A surface that mixes exposed backbone, hydrophobic side chains and lysines poses a chemical problem: a binder must displace water from it while compensating the polar groups it covers. Here that surface belonged to an HNH domain-containing protein from a Bacteroidota bacterium, and the binder was a nanobody. All structures and binding outcomes below were predicted by computation, and none was measured.

Target sequence: MKENDFLCPQCRGQLKPNNKIIFSVKTKDGSVGLMLLSPHLGEYSVVKHKSFKLIDGEHLEVYCPICHENLGDQHEHKDLAKVLMINGEDKEYEIVFSLIVGQKCTYKVLGEDVEPFGEDADEYFNFWGEAPAY

Starting nanobody: QVQLVETGGGLVQPGGSLKLSCAASGSSIDDYFMGWYRQAPGKQRELVATMIDEDTTFSEDSVKGRFTISRDNAKNTVYLQMNSLKPEDTAVYYCNAIPKMGDPPNYWGQGTQVTVSS

Backbone model:
Amino acid sequence: MKENDFLCPQCRGQLKPNNKIIFSVKTKDGSVGLMLLSPHLGEYSVVKHKSFKLIDGEHLEVYCPICHENLGDQHEHKDLAKVLMINGEDKEYEIVFSLIVGQKCTYKVLGEDVEPFGEDADEYFNFWGEAPAY
Amino acid sequence: QVQLVETGGGLVQPGGSLKLSCAASGSSIDDYFMGWYRQAPGKQRELVATMIDEDTTFSEDSVKGRFTISRDNAKNTVYLQMNSLKPEDTAVYYCNAIPKMGDPPNYWGQGTQVTVSS
Repeated sequence: MKENDFLCPQCRGQLKPNNKIIFSVKTKDGSVGLMLLSPHLGEYSVVKHKSFKLIDGEHLEVYCPICHENLGDQHEHKDLAKVLMINGEDKEYEIVFSLIVGQKCTYKVLGEDVEPFGEDADEYFNFWGEAPAY
Repeated sequence: QVQLVETGGGLVQPGGSLKLSCAASGSSIDDYFMGWYRQAPGKQRELVATMIDEDTTFSEDSVKGRFTISRDNAKNTVYLQMNSLKPEDTAVYYCNAIPKMGDPPNYWGQGTQVTVSS
């Protein structure tokens, strides 16, 4: 089975070279790290340098490690970022994910279709036009 | 702040080996996440290998076991040892440095061509 490819929306550089998606990440205190994330939607494992500290609830700046585009600028919601995904049938999806450390929500978007993943996916249902969680 | 110069590319037959060097100047490589990327004609630039920390590296699946990233701090140089080369490894290889602090501009070398052809 052909695995999914993940591309930067700006430069279309490959973000998933080996079963991991790579981003350059800047924290509020100015520290920069490389983060390697699972390419499987709904999985939130992270590989990073052991000295690079992430604080739950912190809003991260996430960049393409190739062209330095701020991936948060690729999406209208300030807490969400976007990359592209090409599946094994060459269909191109938008993959939207949270910039907030500890939020486990991901959205696979094709036109009007939004498929949510992760235990925190209801956090942004109002943005996607779904009923609010009370 | 850091200037990167790649060397070691060239023409090699399938099954051959090359060792790429990335000499850094202006700053210590210890202040950066160092990595190798490649771009084949008509394709997107992609990560080949990167140093995650002092004991851990990460490599693209198609090169895992064949390519090894390493560094020599005394020479301020990063290497990519490429073994068992295949025609699909043909690309321009770029050295990359991402600062560990501050705004994260990507610093790139000029690239070195690797061609694997009989």

Numbering runs sequentially along each chain and follows no antibody scheme. The starting nanobody, which served as the initial lead, met the target with its framework and all three binding loops, CDR1 to CDR3.

The first design, Met101→Thr, replaced a CDR3 residue that lay against target Gly30 and Ser31. Predicted affinity was essentially unchanged. Threonine only grazed Gly30, and the binder's Gly102 lost its backbone hydrogen bond there, suggesting that these contacts were dispensable.

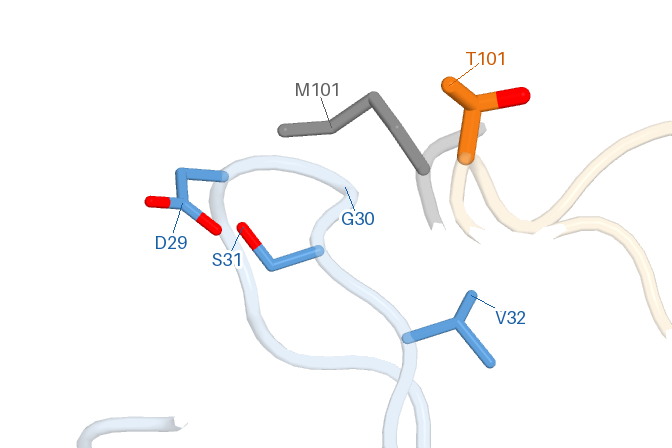
Met101→Thr beside target Gly30 and Ser31, with the old side chain gray, the new one orange and target residues blue. Throughout, dashed lines are the polar contacts of just the one model drawn; a bond that most other predictions lack is treated as absent in the text.

Pro104→Tyr altered a CDR3 residue that touched target Val32, Tyr63 and His68. By the model, binding was about as likely as before. Tyrosine lost that packing but kept a backbone hydrogen bond to His68, and a new contact between binder Ile98 and target Pro65 may have compensated.

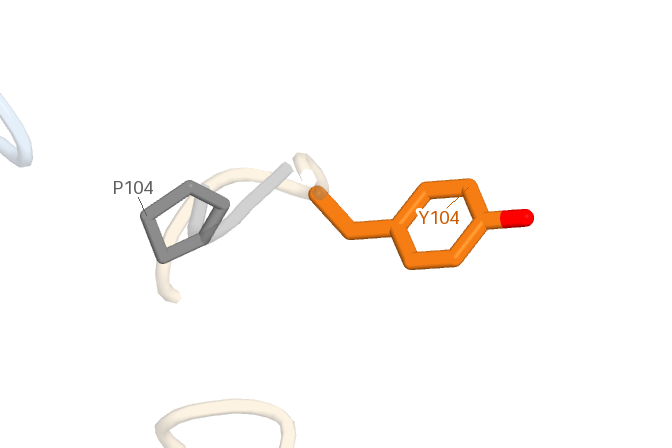
Pro104→Tyr, with the old binder superimposed on the new pose.

In CDR2, Glu54→Asp shortened a side chain that formed a salt bridge with target Lys50. Predicted affinity held steady. Aspartate gave up the bridge and merely brushed target His49, so the ion pair probably contributed little.

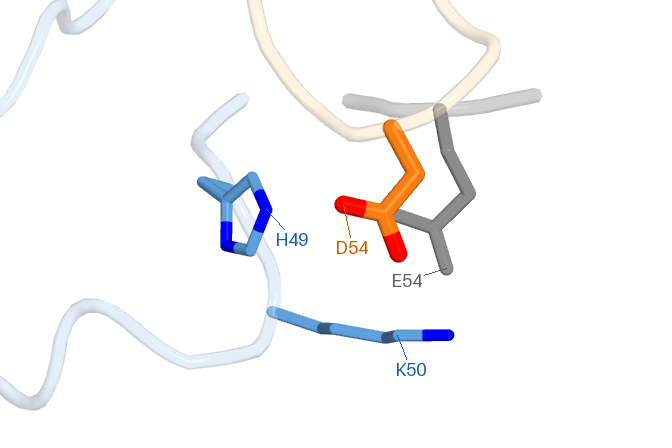
Glu54→Asp near target His49 and Lys50.

Glu54→Thr removed the charge from that same bridge altogether. The model found no real difference. Threonine made no lasting target contact, again consistent with a salt bridge worth little more than the hydration it displaced.

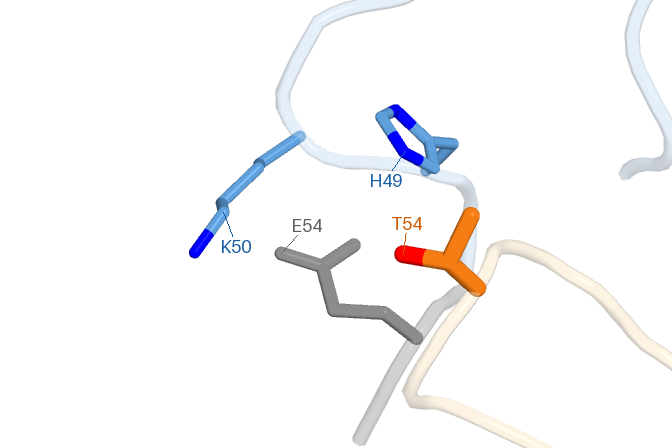
Glu54→Thr near target His49 and Lys50.

Ile52→Glu put a charge where CDR2 rested on target Leu36 and Lys48. Predicted affinity fell. The complex could not be placed reliably, but a plausible cause was the cost of pressing a carboxylate against nonpolar atoms.

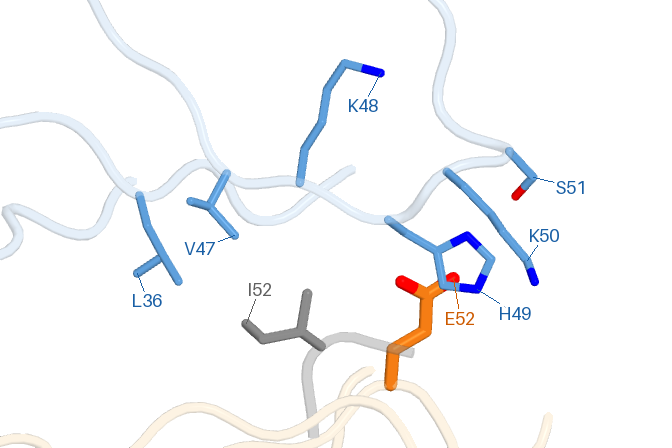
Ile52→Glu overlaid on the earlier pose, near target Leu36 and Lys48.

Asp53→Glu lengthened the neighboring residue, which leaned on target His49. This design was neither more nor less likely to bind, by the model. Glutamate reached target Lys50 as well as His49, apparently without useful gain.

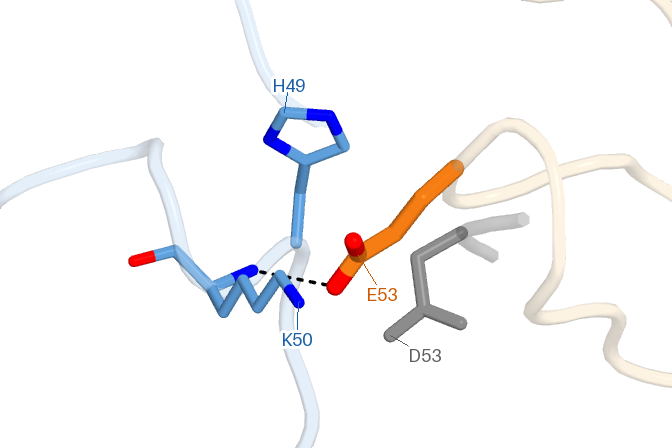
Asp53→Glu with target His49 and Lys50.

Phe33→Leu + Asp53→Thr + Pro104→Leu + Pro105→Gln changed all three loops. Phe33 had covered target Gly33 and Leu34, Asp53 had met target His49, and the prolines had adjoined target His68. Predicted affinity fell sharply. No dependable pose emerged; lost aromatic packing or a more flexible CDR3 could have been responsible, but the effects were inseparable.

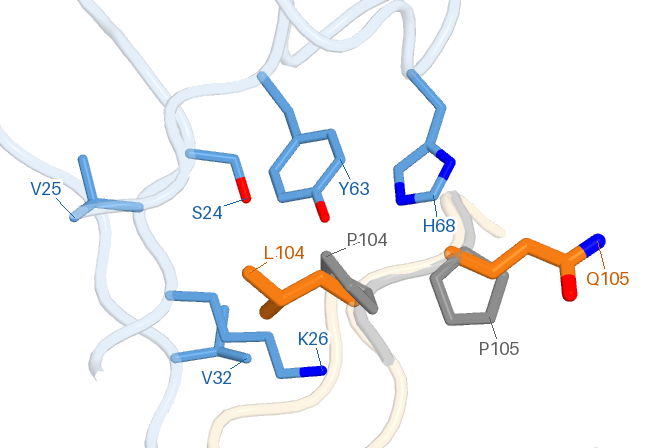
Pro104→Leu + Pro105→Gln overlaid on the earlier pose, near target Val32, Tyr63 and His68.

Phe33→Val + Ile98→Tyr + Lys100→Glu + Met101→Asn removed the same ring and reworked CDR3. There Ile98 had skimmed target Leu34 and Pro65, Lys100 had paired backbones with target Val32, and Met101 had touched target Gly30 and Ser31. The model made binding far less likely and gave no trustworthy arrangement, leaving no contacts to explain the loss.

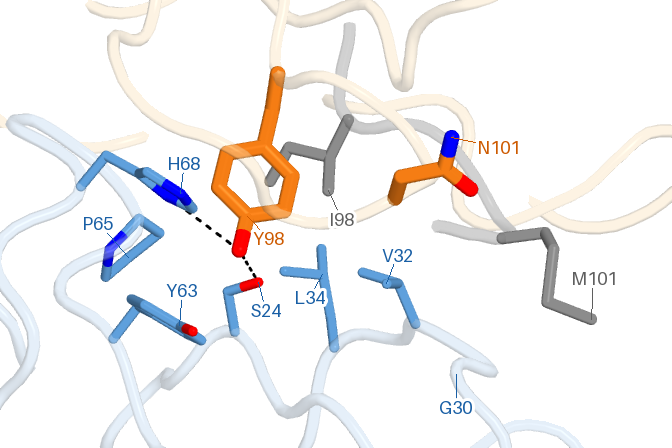
Ile98→Tyr + Met101→Asn among target Gly30, Val32, Leu34 and Pro65.

Phe58→Tyr added a hydroxyl to a CDR2 ring seated against target Pro17, Asn18, Lys20 and Leu36. Predicted affinity rose greatly, and this design became the current lead. Tyrosine retained the packing, reached target Ile22 and hydrogen-bonded to the backbone of target Asn18 and Lys20. Probably the ring was already positioned to present a hydroxyl to those polar groups at little conformational cost.

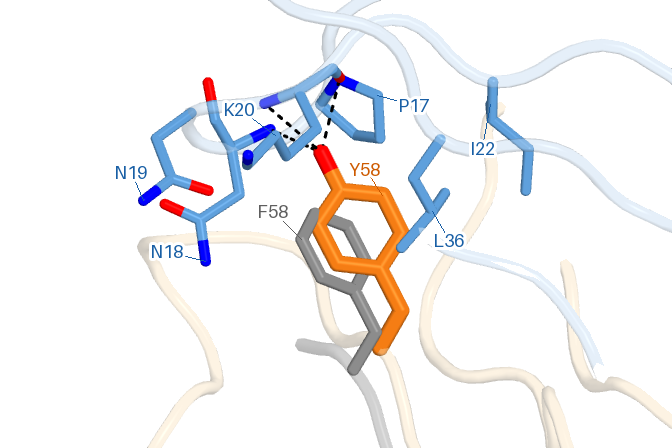
Phe58→Tyr against target Pro17, Asn18, Lys20, Ile22 and Leu36.

On this background came Glu54→Asp + Tyr58→Met + Asp103→Glu + Asn106→Ile. Besides the new tyrosine, it affected a faint contact with target Lys50, a salt bridge to target Lys26 and a hydrogen bond to target Pro65, respectively. A large fall in predicted affinity followed. Glu103 preserved the bridge, but Met58 and Ile106 offered only packing. Their lost hydrogen bonds to target backbone were a likely cause, though neither replacement was tested alone.

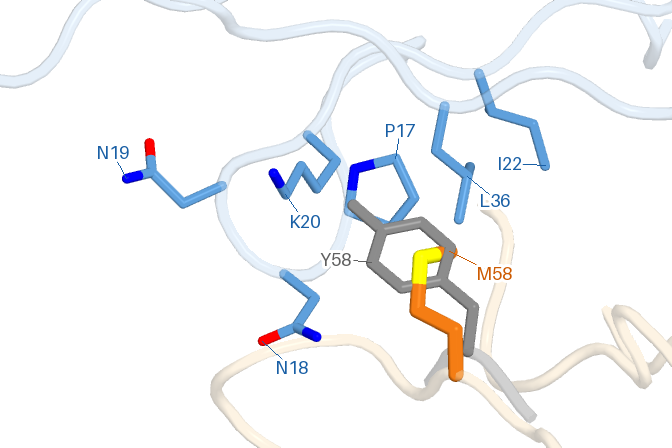
Tyr58→Met beside target Pro17, Asn18, Lys20 and Leu36.

Phe33→Tyr modified the CDR1 ring lying over target Val32, Gly33 and Leu34. By the model, the design was more likely to bind, and it became the current lead. The ring kept its contacts and gained a hydrogen bond to the Val32 backbone, which may have helped in this background.

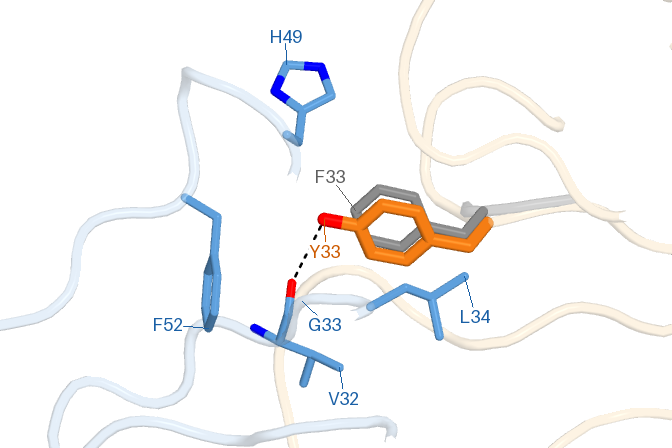
Phe33→Tyr over target Val32, Gly33 and Leu34.

Next came Thr56→Ile + Lys100→Met + Met101→Arg + Pro105→Tyr. Thr56 had lacked a stable partner, Lys100 and Met101 had run along target Gly30 to Val32, and Pro105 had scarcely reached target His68. Predicted affinity rose, and all four replacements were carried forward. Ile56 now touched target Val47, Met100 kept the backbone pairing, Arg101 hydrogen-bonded to target Asp29 and Ser31, and Tyr105 lay against His68. The binder's Asp53 also gained hydrogen bonds to target His49 and Lys50, while its Asp103 exchanged target Lys26 for His68. Broader packing may have helped, but no single replacement could be credited.

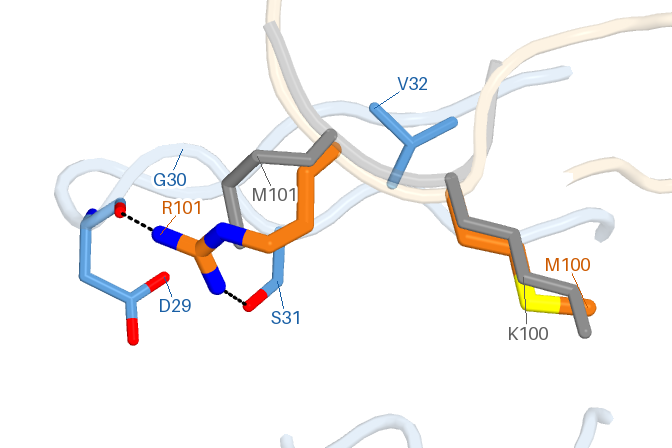
Lys100→Met + Met101→Arg alongside target Asp29 to Val32.

Arg101→Ser shortened the residue now bonded to target Asp29 and Ser31. Predicted affinity stayed level with that of the current lead. Serine lost both bonds, so they were unlikely to account for the preceding gain.

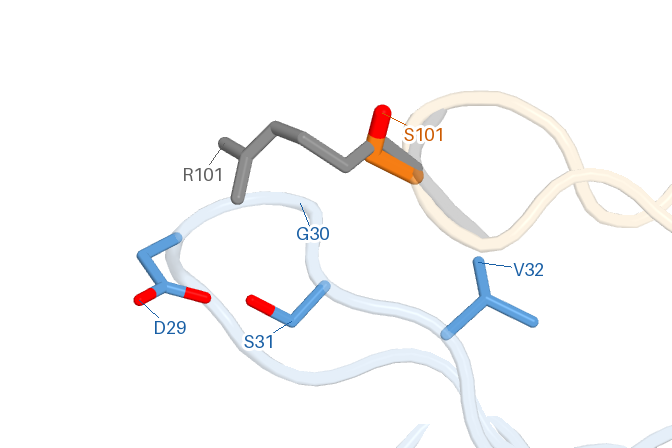
Arg101→Ser near target Asp29 and Ser31.

Tyr33→Phe took the hydroxyl off the ring bonded to target Val32. The modelled likelihood of binding hardly moved, and the current lead kept tyrosine. Phenylalanine preserved the packing without the hydrogen bond, suggesting that the hydroxyl's value depended on the rest of the interface.

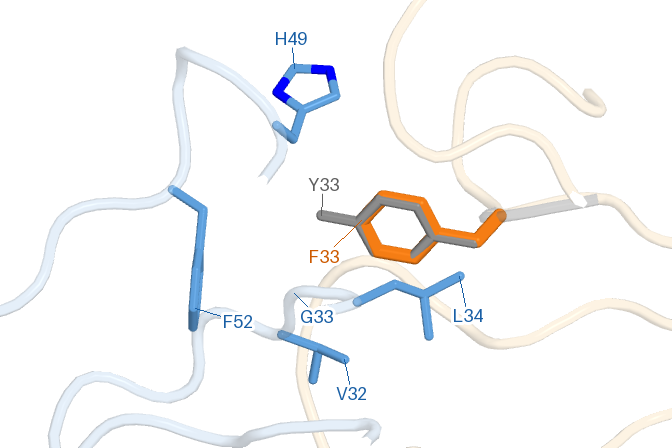
Tyr33→Phe with target Val32, Gly33, Leu34 and His49.

Thr50→Trp + Ile52→Asp + Arg101→Gln + Tyr105→Gln altered two CDR2 residues near target Leu34, along with CDR3 partners of target Asp29 and His68. The result was much less likely to bind, by the model. Trp50 and both glutamines found contacts, but Asp52 left target Leu34, Leu36 and Lys48 for His49, and binder Asp53 and Ile56 lost interactions. Disruption of CDR2 was a reasonable suspect.

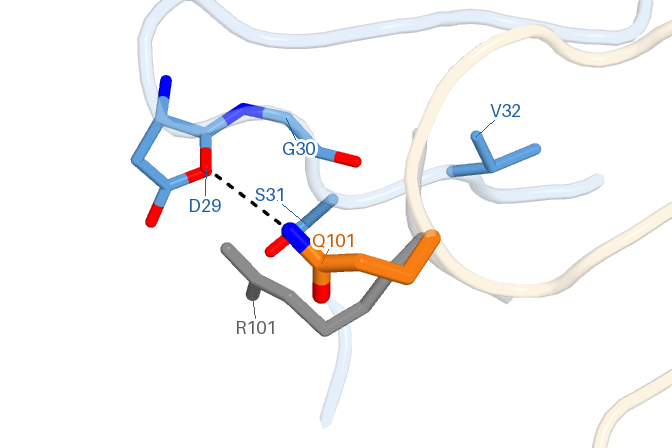
Arg101→Gln beside target Asp29, Gly30 and Ser31.

Ile52→Thr placed a smaller, polar, similarly branched residue at the contact with target Leu34, Leu36 and Lys48. Predicted affinity fell steeply. Threonine lost this packing, while binder Asp53 released target Lys50 and binder Ile56 left target Val47. Isoleucine thus seemed to seat the surrounding loop, and even an uncharged replacement could unsettle it.

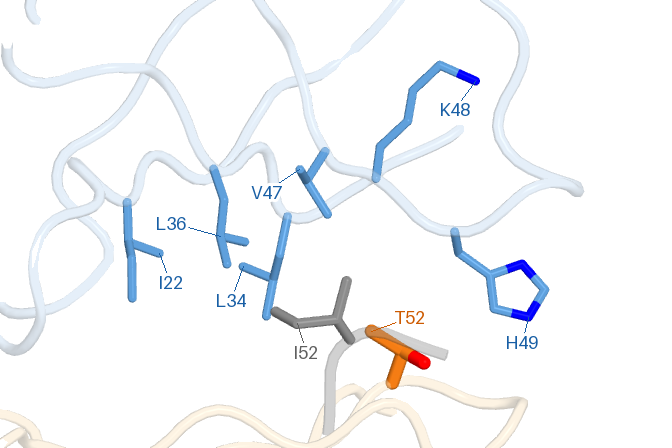
Ile52→Thr among target Leu34, Leu36, Lys48 and His49.

Ile52→Asp, by itself, presented a short acid to those same leucines. The model judged binding far less likely and yielded no reliable pose. Together with the glutamate and threonine results, this pointed to a need for hydrophobic bulk here.

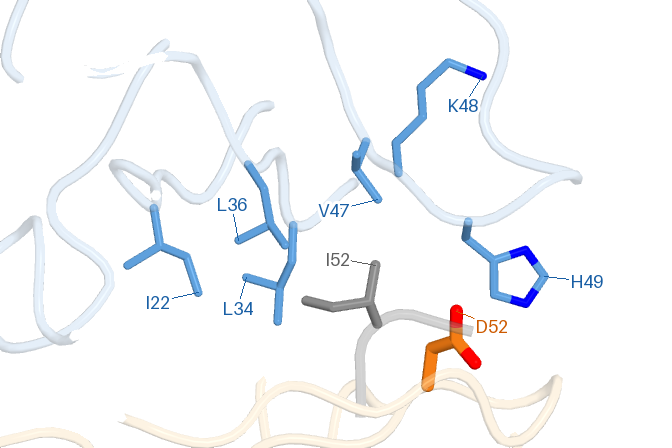
Ile52→Asp overlaid on the earlier pose, near target Leu34, Leu36 and Lys48.

Asp53→Thr + Gly102→Ser + Asp103→Gly + Pro104→Ile changed the partner of target His49 and Lys50, plus a CDR3 stretch contacting target Gly30, Tyr63 and His68. Predicted affinity fell a long way. Without a credible pose the cause remained uncertain, although moving a glycine and removing a proline could have reshaped the loop.

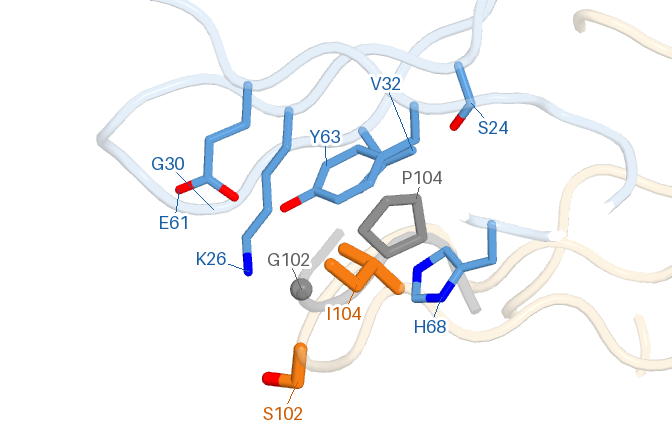
Gly102→Ser + Pro104→Ile near target Lys26, Gly30, Val32 and Tyr63.

The best design overall therefore carried Phe33→Tyr + Thr56→Ile + Phe58→Tyr + Lys100→Met + Met101→Arg + Pro105→Tyr. Its interface was modelled with confidence, and its predicted affinity stood far above that of the starting nanobody.

Final sequence: QVQLVETGGGLVQPGGSLKLSCAASGSSIDDYYMGWYRQAPGKQRELVATMIDEDITYSEDSVKGRFTISRDNAKNTVYLQMNSLKPEDTAVYYCNAIPMRGDPYNYWGQGTQVTVSS

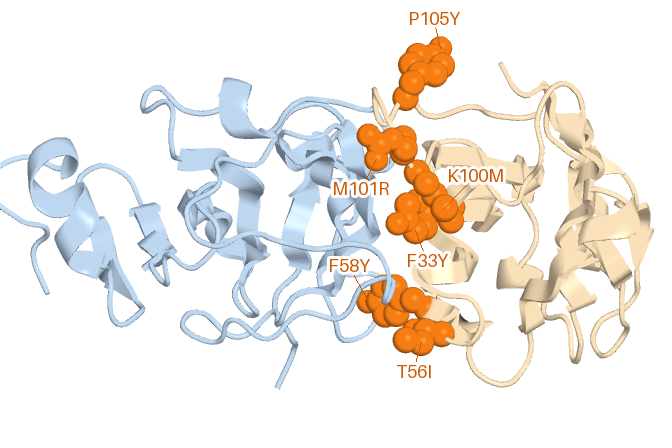
The final complex, with the target pale blue, the binder pale orange and side chains that differ from the start as orange spheres.

Against this target, the predictions favored a binder anchored by two CDR2 residues. Position 58 did best with tyrosine, which combined ring packing with hydrogen bonds to the backbone of target Asn18 to Lys20. Position 52 did best with hydrophobic isoleucine against target Leu34 and Leu36. An aromatic ring suited binder position 33, with a hydroxyl helpful in only one of two backgrounds. Ile56 and Tyr105 added packing, but were supported only as part of a group.

The model was largely indifferent to the single replacements at binder positions 54 and 101, despite their salt bridge and hydrogen bonds. It disfavored polar or acidic residues at position 52, as well as combined replacements that removed the ring at 33 or 58 or rewrote Gly102 to Pro104.